A minibinder against the flagellar protein FliT

The starting design was an 80-residue minibinder, two helices joined by a loop, lying against the helices of the flagellar protein FliT. All structures here were computed, and each outcome comes from a model's assessment of the interface, with nothing measured.

Target sequence: MENIMIEEKEALLEQYYRLTKAMYEALVQGKTEDFFTLLEKREDYIKSFNKLDTAAGTRLKNEKVENLFQDLLKLEQAIQKELQKTLGKLSQQVRLVQNEKFLTKQYEETLAVSKGVFYDEKK

Starting binder: MSEEERRRREEIEEYYEETEEKREEFEEALDEWNAAIGRGFDDMPENWRKRNREIREPLRILIDLVEALEELEERRRERR

This is the structural model for those sequences.
């Protein structure tokens, strides 16, 4: 009885892993709509895991489940790195745009001072 | 720089300012996602399922903004 339930948990976790791997591949390939679709499907598996453990009255574990979880953790960390890369790319590009705006504004203010406009309190 | 390039840069800057709160939400969701995984399989509660959903909108906004910035850079190269 417990053996049947833990085998079902193994199968669900294997499917969850394959889904997560597809999420990683979608990020690397720039297929963002696929990533979001897979993310929604993944949430449904969390419900299935909770139902199975609740029905068993305990946290179902064995060596295979623990090994699958460790593999999943590494894959989640790879996804985290790819998302961090996207955030870093955004920050760098926006910073370049802001730098150009800041330098233009400083140049215009310098020209105004050179044309005889008084620099009031700060000088 | 052309008037259209200036307008596009101003648009991107406005989008960046609008996404700063979403960026913080995104980073928090990532941290909670990683923490939920670190607690193990049996600690995948409705709270981190909720956080997986909450990351969707901020991430979409950030990706759309990156794509807009890449489009702007591509247009600059083609106008030479």
């Amino acid at each position: 009885m417990e053996n049947i339930m833990i085998e079902e948990k193994e199968a669900l976790l294997e499917q969850y892993y394959r889904l997560t791997k597809a999420m990683y591949e979608a990020l690397v390939q720039g297929k963002t709509e696929d990533f979001f679709t897979l993310l929604e499907k993944r949430e449904d598996y969390i419900k299935s895991f909770n139902k199975l453990d609740t029905a068993a009255g305990t946290r179902l574990k064995n060596e295979k489940v623990e090994n699958l979880f460790q593999d999943l953790l590494k894959l989640e960390q790879a996804i985290q790195k790819e998302l961090q890369k996207t955030l870093g790319k955004l920050s760098q590009q926006v910073r370049l745009v802001q730098n150009e705006k800041f330098l233009t504004k400083q140049y215009e203010e310098t020209l105004a001072v050179s044309k005889g406009v008084f620099y009031d309190e700060k000088k | 720089m052309s008037e259209e390039e200036r307008r596009r840069r101003e648009e991107i800057e406005e989008y960046y300012e609008e996404t700063e709160e979403k960026r913080e939400e995104f980073e928090e969701a990532l941290d909670e996602w990683n923490a939920a995984i670190g607690r193990g399989f049996d600690d995948m509660p409705e709270n981190w399922r909720k956080r997986n959903r909450e990351i969707r909108e901020p991430l979409r906004i950030l990706i759309d903004l990156v794509e807009a910035l890449e489009e702007l850079e591509e247009r600059r190269r083609e106008r030479r």

The binder's first helix laid F26, L30 and W33 along the target stretch from E76 to L87. Its second helix set L59 against target F35, F36 and L83, while binder R53, R56 and R60 formed salt bridges with target E43, E40 and E33. This design was the first reference, and mutations were carried forward only when they improved on the reference.

Round 1 changed E to K at position 46, R to P at position 53 and L to M at position 69, and predicted binding was reduced. The variant could not be placed reliably. Proline probably disturbed the second helix as well as removing the salt bridge to target E43, though it was not tested alone.

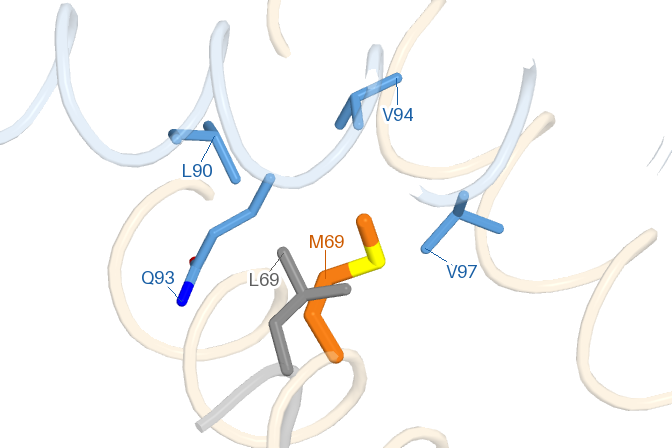
L to M at position 69 near target Q93 and V94, with the old side chain gray, the new one orange and target residues blue. Each close-up shows one of several predicted models, with close polar atoms joined by dashes; a bond that most other predictions lack is treated as absent in the text.

Round 2, E to D at position 27 and L to V at position 30, was predicted to be harmless. The shorter side chains lost packing against target L83, Q84 and L87, although binder V30 still met target Q80. Apparently this patch tolerated some trimming.

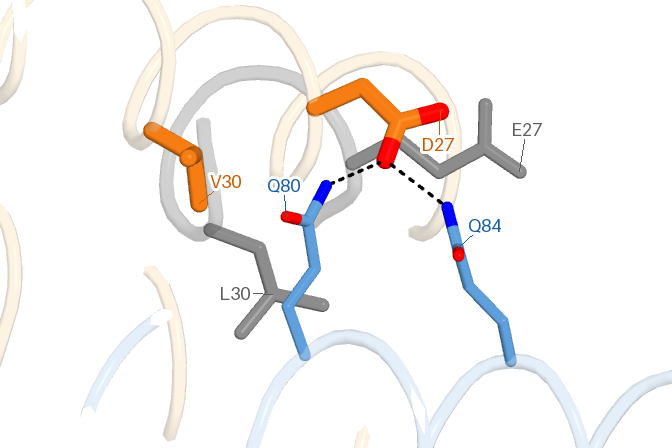
L to V at position 30 and E to D at position 27, with target Q80 and Q84.

Round 3 combined E to D at position 13, Y to F at position 16, G to A at position 40 and W to M at position 48, and was predicted to bind worse. Its placement was uncertain, so contacts offer no explanation. Binder G40 had no stable target partner, but the loop may have needed its flexibility.

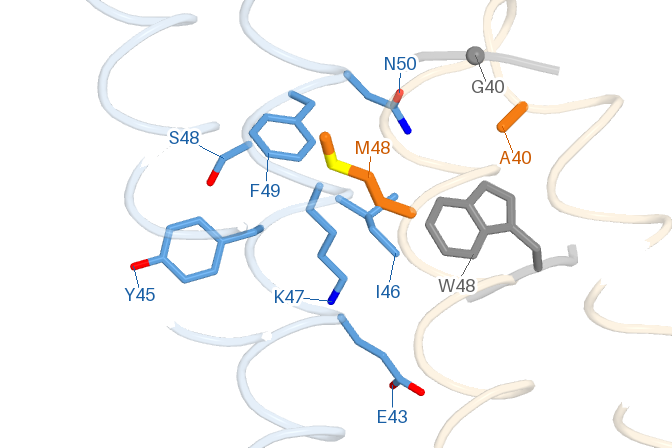
W to M at position 48 and G to A at position 40, with target I46, F49 and N50.

Round 4 introduced F to D at position 26, F to I at position 41 and R to Y at position 56, a set predicted to be harmful. No dependable complex emerged. Putting a charge against target L83 and L87 was plausibly costly, as was giving up the salt bridge to target E40.

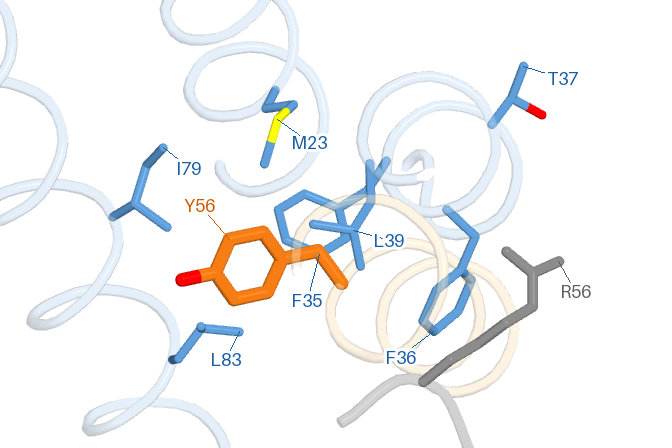
R to Y at position 56, with target F35, F36 and L39.

In round 5, E to M at position 13, F to L at position 26 and R to K at position 60 left predicted binding unchanged. Binder M13 still lay against target K101, and binder L26 kept a hydrophobic contact with target L87. The lysine stayed on target F36 without bridging to E33, suggesting that this salt bridge was dispensable.

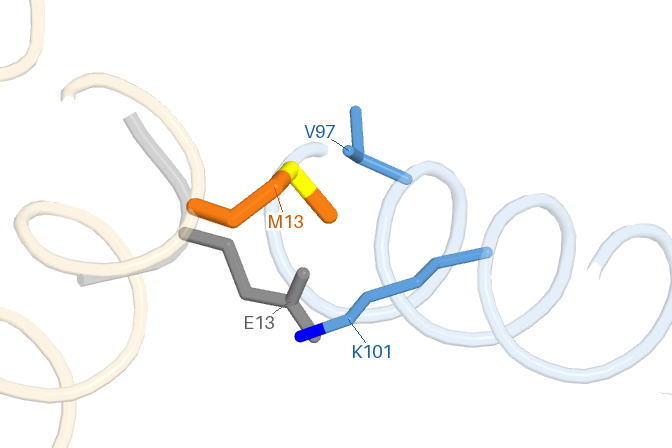
E to M at position 13, with target V97 and K101.

Round 6 changed W to N at position 33 and N to Y at position 34, which was predicted to diminish binding. The tryptophan had covered target E76, I79 and L83. A small polar amide would probably replace it poorly, though the new arrangement was too uncertain to read.

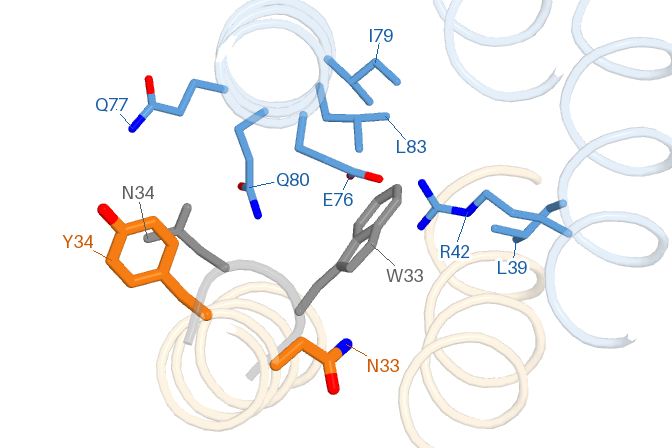
W to N at position 33 and N to Y at position 34, with target E76, I79, Q80 and L83.

Round 7 paired Y to F at position 16 with D to E at position 42 and was predicted to be neutral. The ring still met target Q98 without its hydroxyl. In the loop, binder E42 gained a backbone hydrogen bond with target R59 while binder D43 lost its salt bridge there, perhaps an even trade.

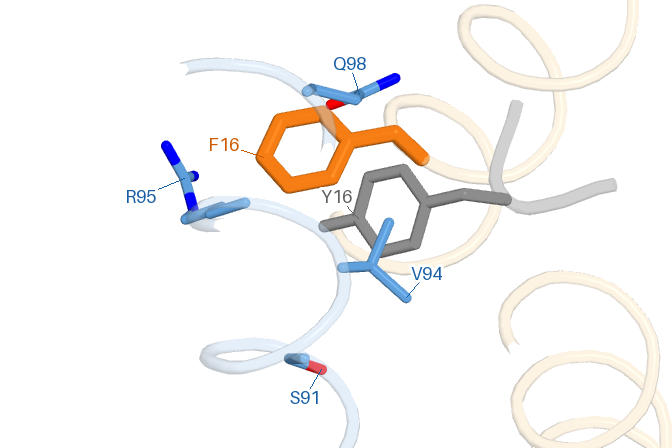
Y to F at position 16, with target V94 and Q98.

Round 8, W to M at position 48 and R to K at position 49, was predicted to bind about as well as the reference. Methionine kept the contact with target I46, which the lysine only grazed. The binder shifted, and its R56 gained a possibly compensating salt bridge to target E43.

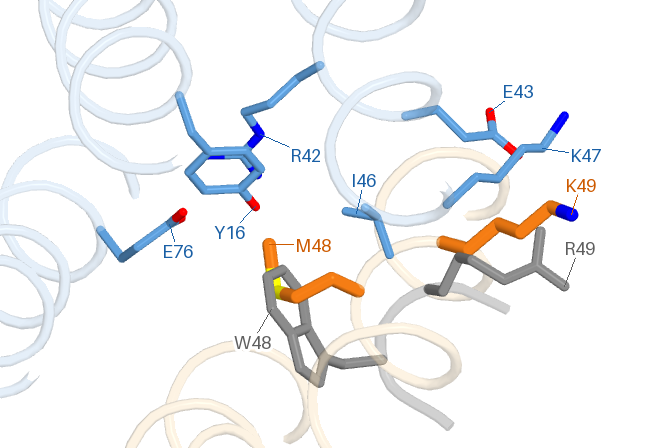
W to M at position 48 and R to K at position 49, with target E43, I46 and K47.

Round 9 made G to L at position 40 and R to H at position 53, and predicted binding fell. The binder found no clear position. Histidine, shorter and mostly neutral, would be unlikely to preserve the salt bridge to target E43, and replacing the loop glycine was again a suspect.

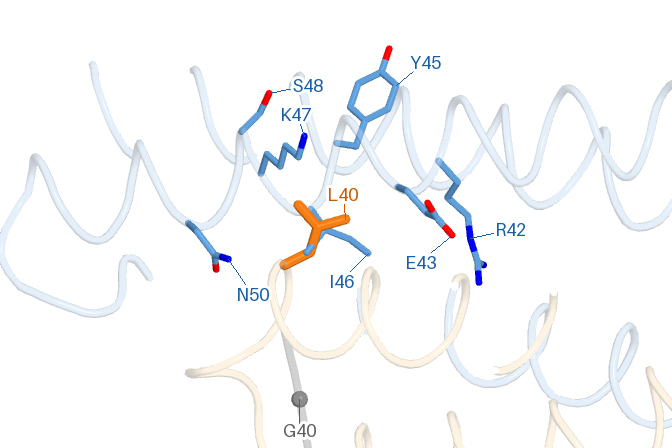
G to L at position 40, with target E43, I46 and K47.

Round 10 brought W to F at position 33 and I to Y at position 37, together predicted to boost binding. Binder F33 only brushed target L83, but the tyrosine lay across target E76, Q77 and Q80 and hydrogen-bonded to the E76 backbone. Packing thus moved one turn along the binder helix, and binder R79 gained a distant salt bridge to target E108. This variant became the reference.

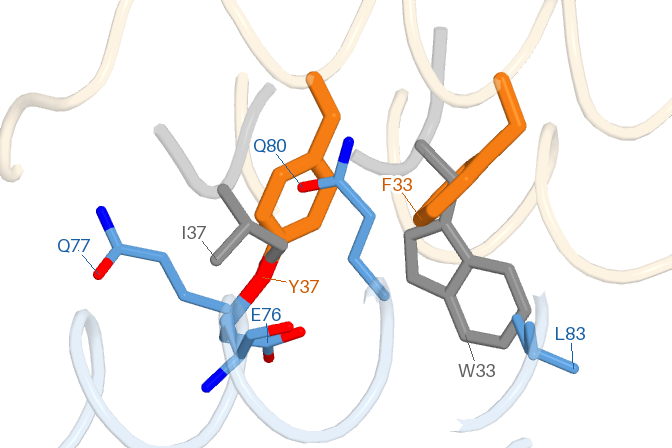
I to Y at position 37 and W to F at position 33, with target E76, Q77, Q80 and L83.

Round 11, P to K at position 45 and R to T at position 56, was predicted to bind far worse, and could not be docked convincingly. The proline had rested on target N50, and the arginine had both touched target F36 and paired with E40. Short, uncharged threonine probably could not fill that double role.

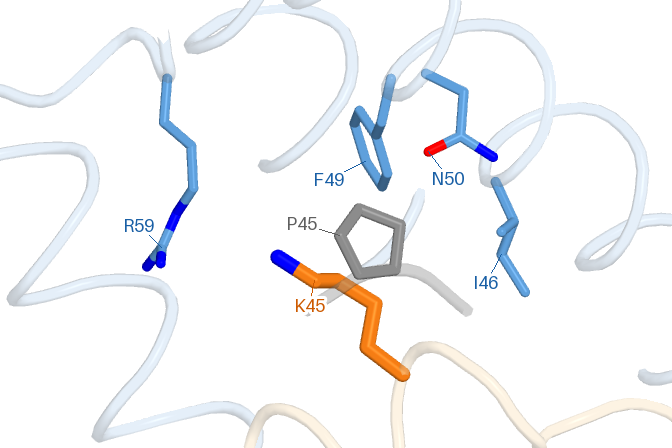
P to K at position 45, with target F49, N50 and R59.

Round 12 changed Y to F at position 16, N to G at position 47, N to Q at position 52 and I to L at position 55. Predicted binding was greatly reduced, with no trustworthy structure to show why. Glycine may have loosened the second helix, or leucine may have fitted target F35, L39 and L83 less well than isoleucine.

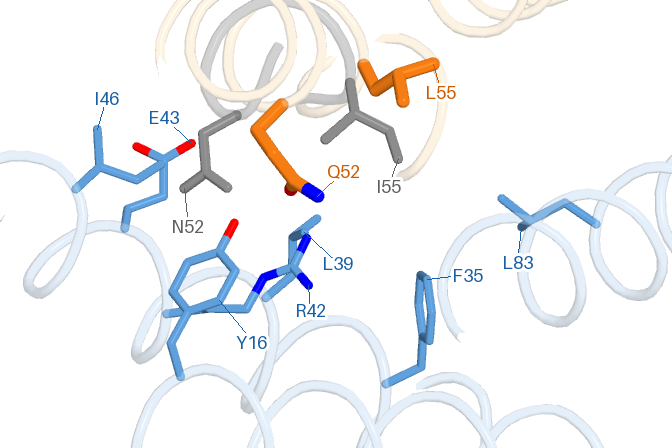
N to Q at position 52 and I to L at position 55, with target F35, L39, R42 and E43.

In round 13, N to K at position 34 and R to Q at position 49 were predicted to be very harmful. The lysine touched target Q80 without the former hydrogen bond, and the glutamine made a hydrogen bond to target E43 in place of a salt bridge. Binder R79 also lost its bridge to target E108, and these polar losses may have added up.

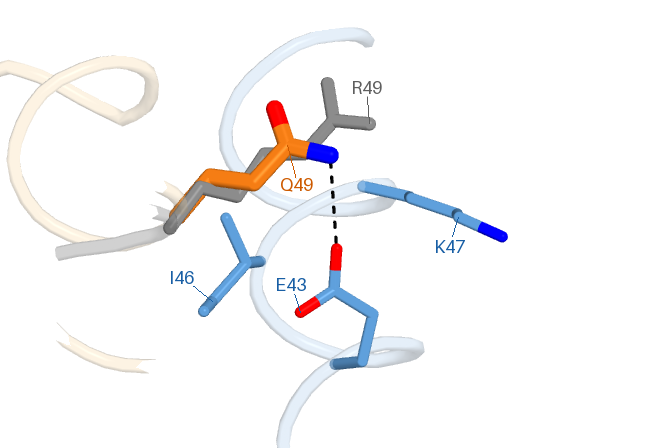
R to Q at position 49, with target E43, I46 and K47.

Round 14 combined R to D at position 9, D to F at position 42, I to S at position 55 and R to Y at position 60, and was predicted to diminish binding sharply. No reliable placement remained. Likely costs were the charge reversal opposite target E108 and a small polar serine facing hydrophobic target F35, L39 and L83.

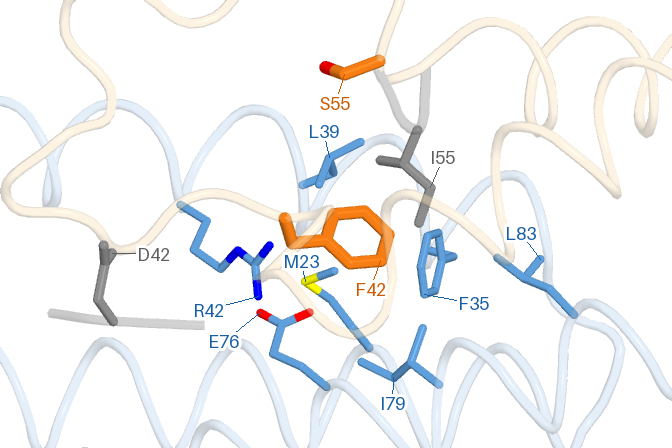
D to F at position 42 and I to S at position 55, with target F35, L39 and L83.

Round 15 made E to Q at position 13, F to W at position 33, Y to M at position 37 and V to L at position 66, and was predicted to bind much worse. The binder shifted and lost salt bridges to target K101 and E108. Although the tryptophan reached target E76, the methionine touched L73 instead of the target patch that tyrosine had covered, which may have added to the loss.

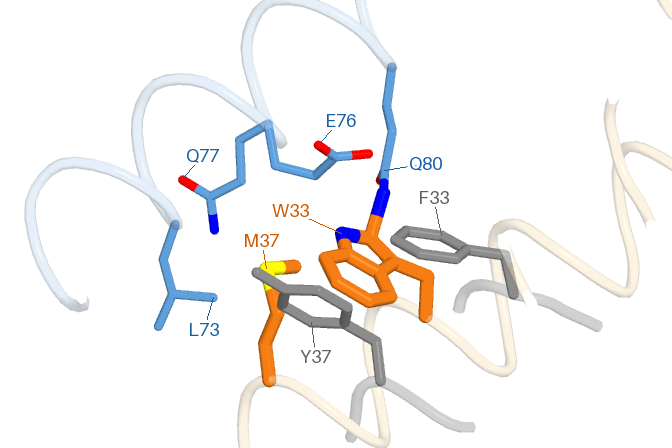
Y to M at position 37 and F to W at position 33, with target L73, E76, Q77 and Q80.

Round 16 introduced F to Y at position 26, R to D at position 56, L to F at position 65 and R to T at position 76. Predicted binding dropped steeply, and the complex was poorly defined. The arginines had paired with target E40 and E100, so losing both, with an aspartate now near E40, probably spoiled the charge match.

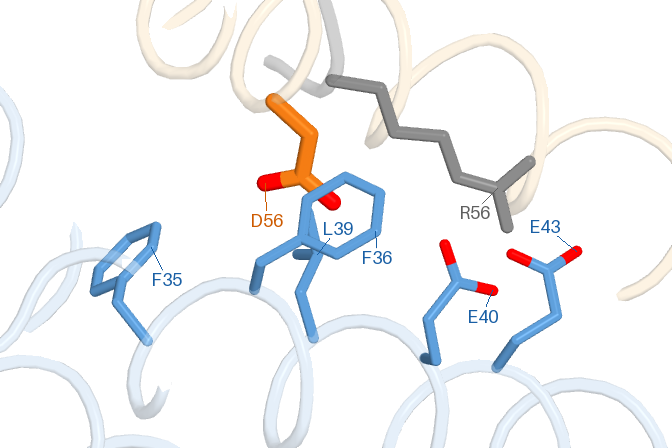
R to D at position 56, with target F36, E40 and E43.

Round 17, F to M at position 33 and R to S at position 76, was predicted to be strongly harmful. Neither new side chain held a lasting contact. The binder moved, losing salt bridges to target E100, K101 and E108, which suggests that its R76 had helped anchor that end.

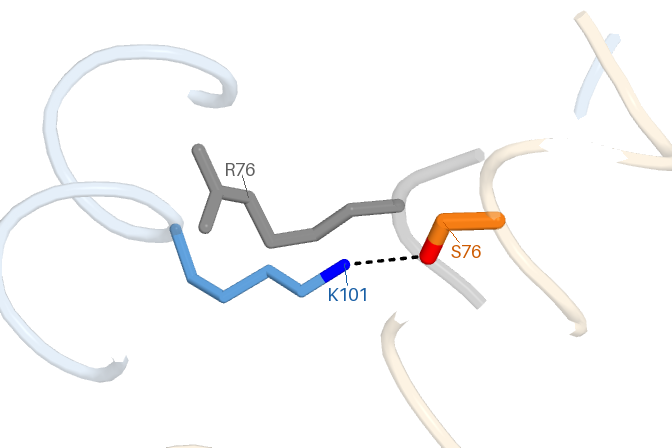
R to S at position 76, with target K101.

Round 18 changed E to F at position 20, Y to I at position 37 and N to Q at position 52, and predicted binding was greatly improved. Binder F20 packed against target V94 and Q98, which the glutamate had only skimmed. Isoleucine covered target E76, Q77 and Q80, so tyrosine was evidently not essential there. Glutamine kept the hydrogen bonds to target R42, E43 and the L39 backbone, and added packing on R42. It had also appeared in round 12, so no single mutation can take the credit. All three entered the reference.

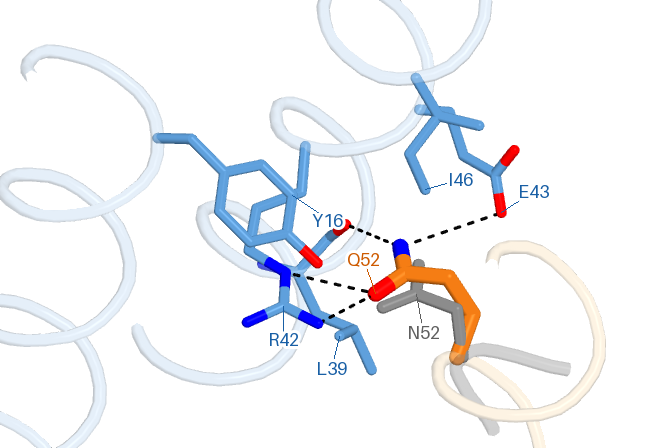
N to Q at position 52, with target L39, R42, E43 and I46.

Round 19 combined R to E at position 9, Y to F at position 16, R to L at position 23 and M to S at position 44, and was predicted to be helpful. Binder L23 settled among target L87, L90, S91 and V94, and binder F16 covered target V94, V97 and Q98. This largely hydrophobic packing seems to have outweighed the lost salt bridge to target E108, a fainter contact with target R59 and the loss of binder F20's packing. These mutations were kept.

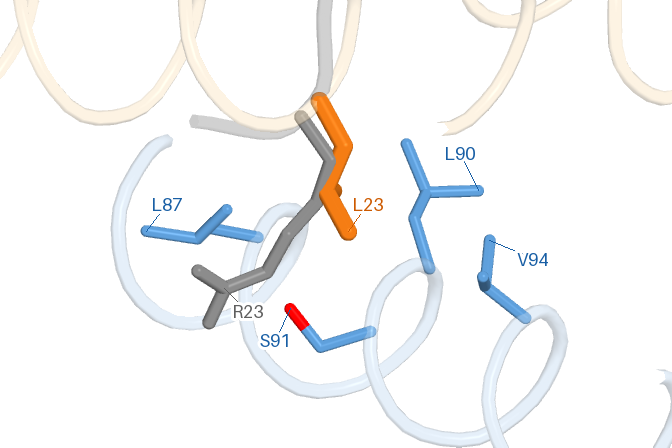
R to L at position 23, with target L87, L90, S91 and V94.

The round 19 design was the best overall, predicted to bind far better than the start.

Final binder: MSEEERRREEEIEEYFEETFEKLEEFEEALDEFNAAIGRGFDDSPENWRKRQREIREPLRILIDLVEALEELEERRRERR

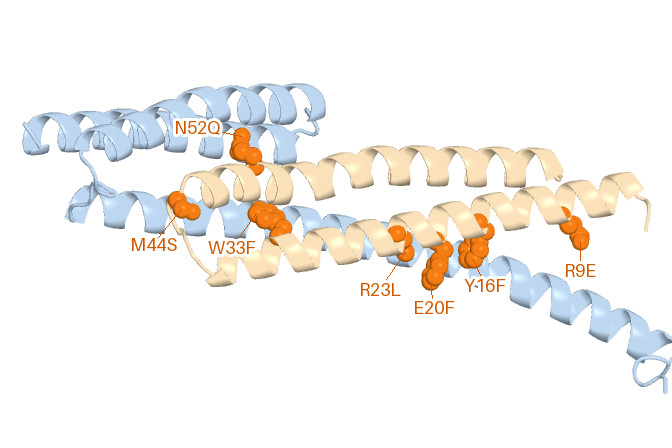
The final complex, with the target pale blue, the binder pale orange and side chains that differ from the start as orange spheres.

The predictions favor a hydrophobic stripe at binder positions 16, 23, 26, 30, 33 and 37, following the target helix from E76 to Q98. Some size changes were tolerated along it, and F33 with I37 served in the best design. On the binder's second helix, they favor nonpolar side chains at 48, 55 and 59 against target I46, L39, F35 and F36, and an amide at 52 to hydrogen-bond with target R42 and E43.

Around that core, the predictions favor keeping binder R56 and R76 opposite target E40 and E100, and binder E13 opposite target K101. They argue against small polar residues at binder positions 26, 33 and 55, removing the positive charge at 49 or 53, adding proline or glycine to the second helix, and replacing G40. Each caution is an inference from mutations made in combination.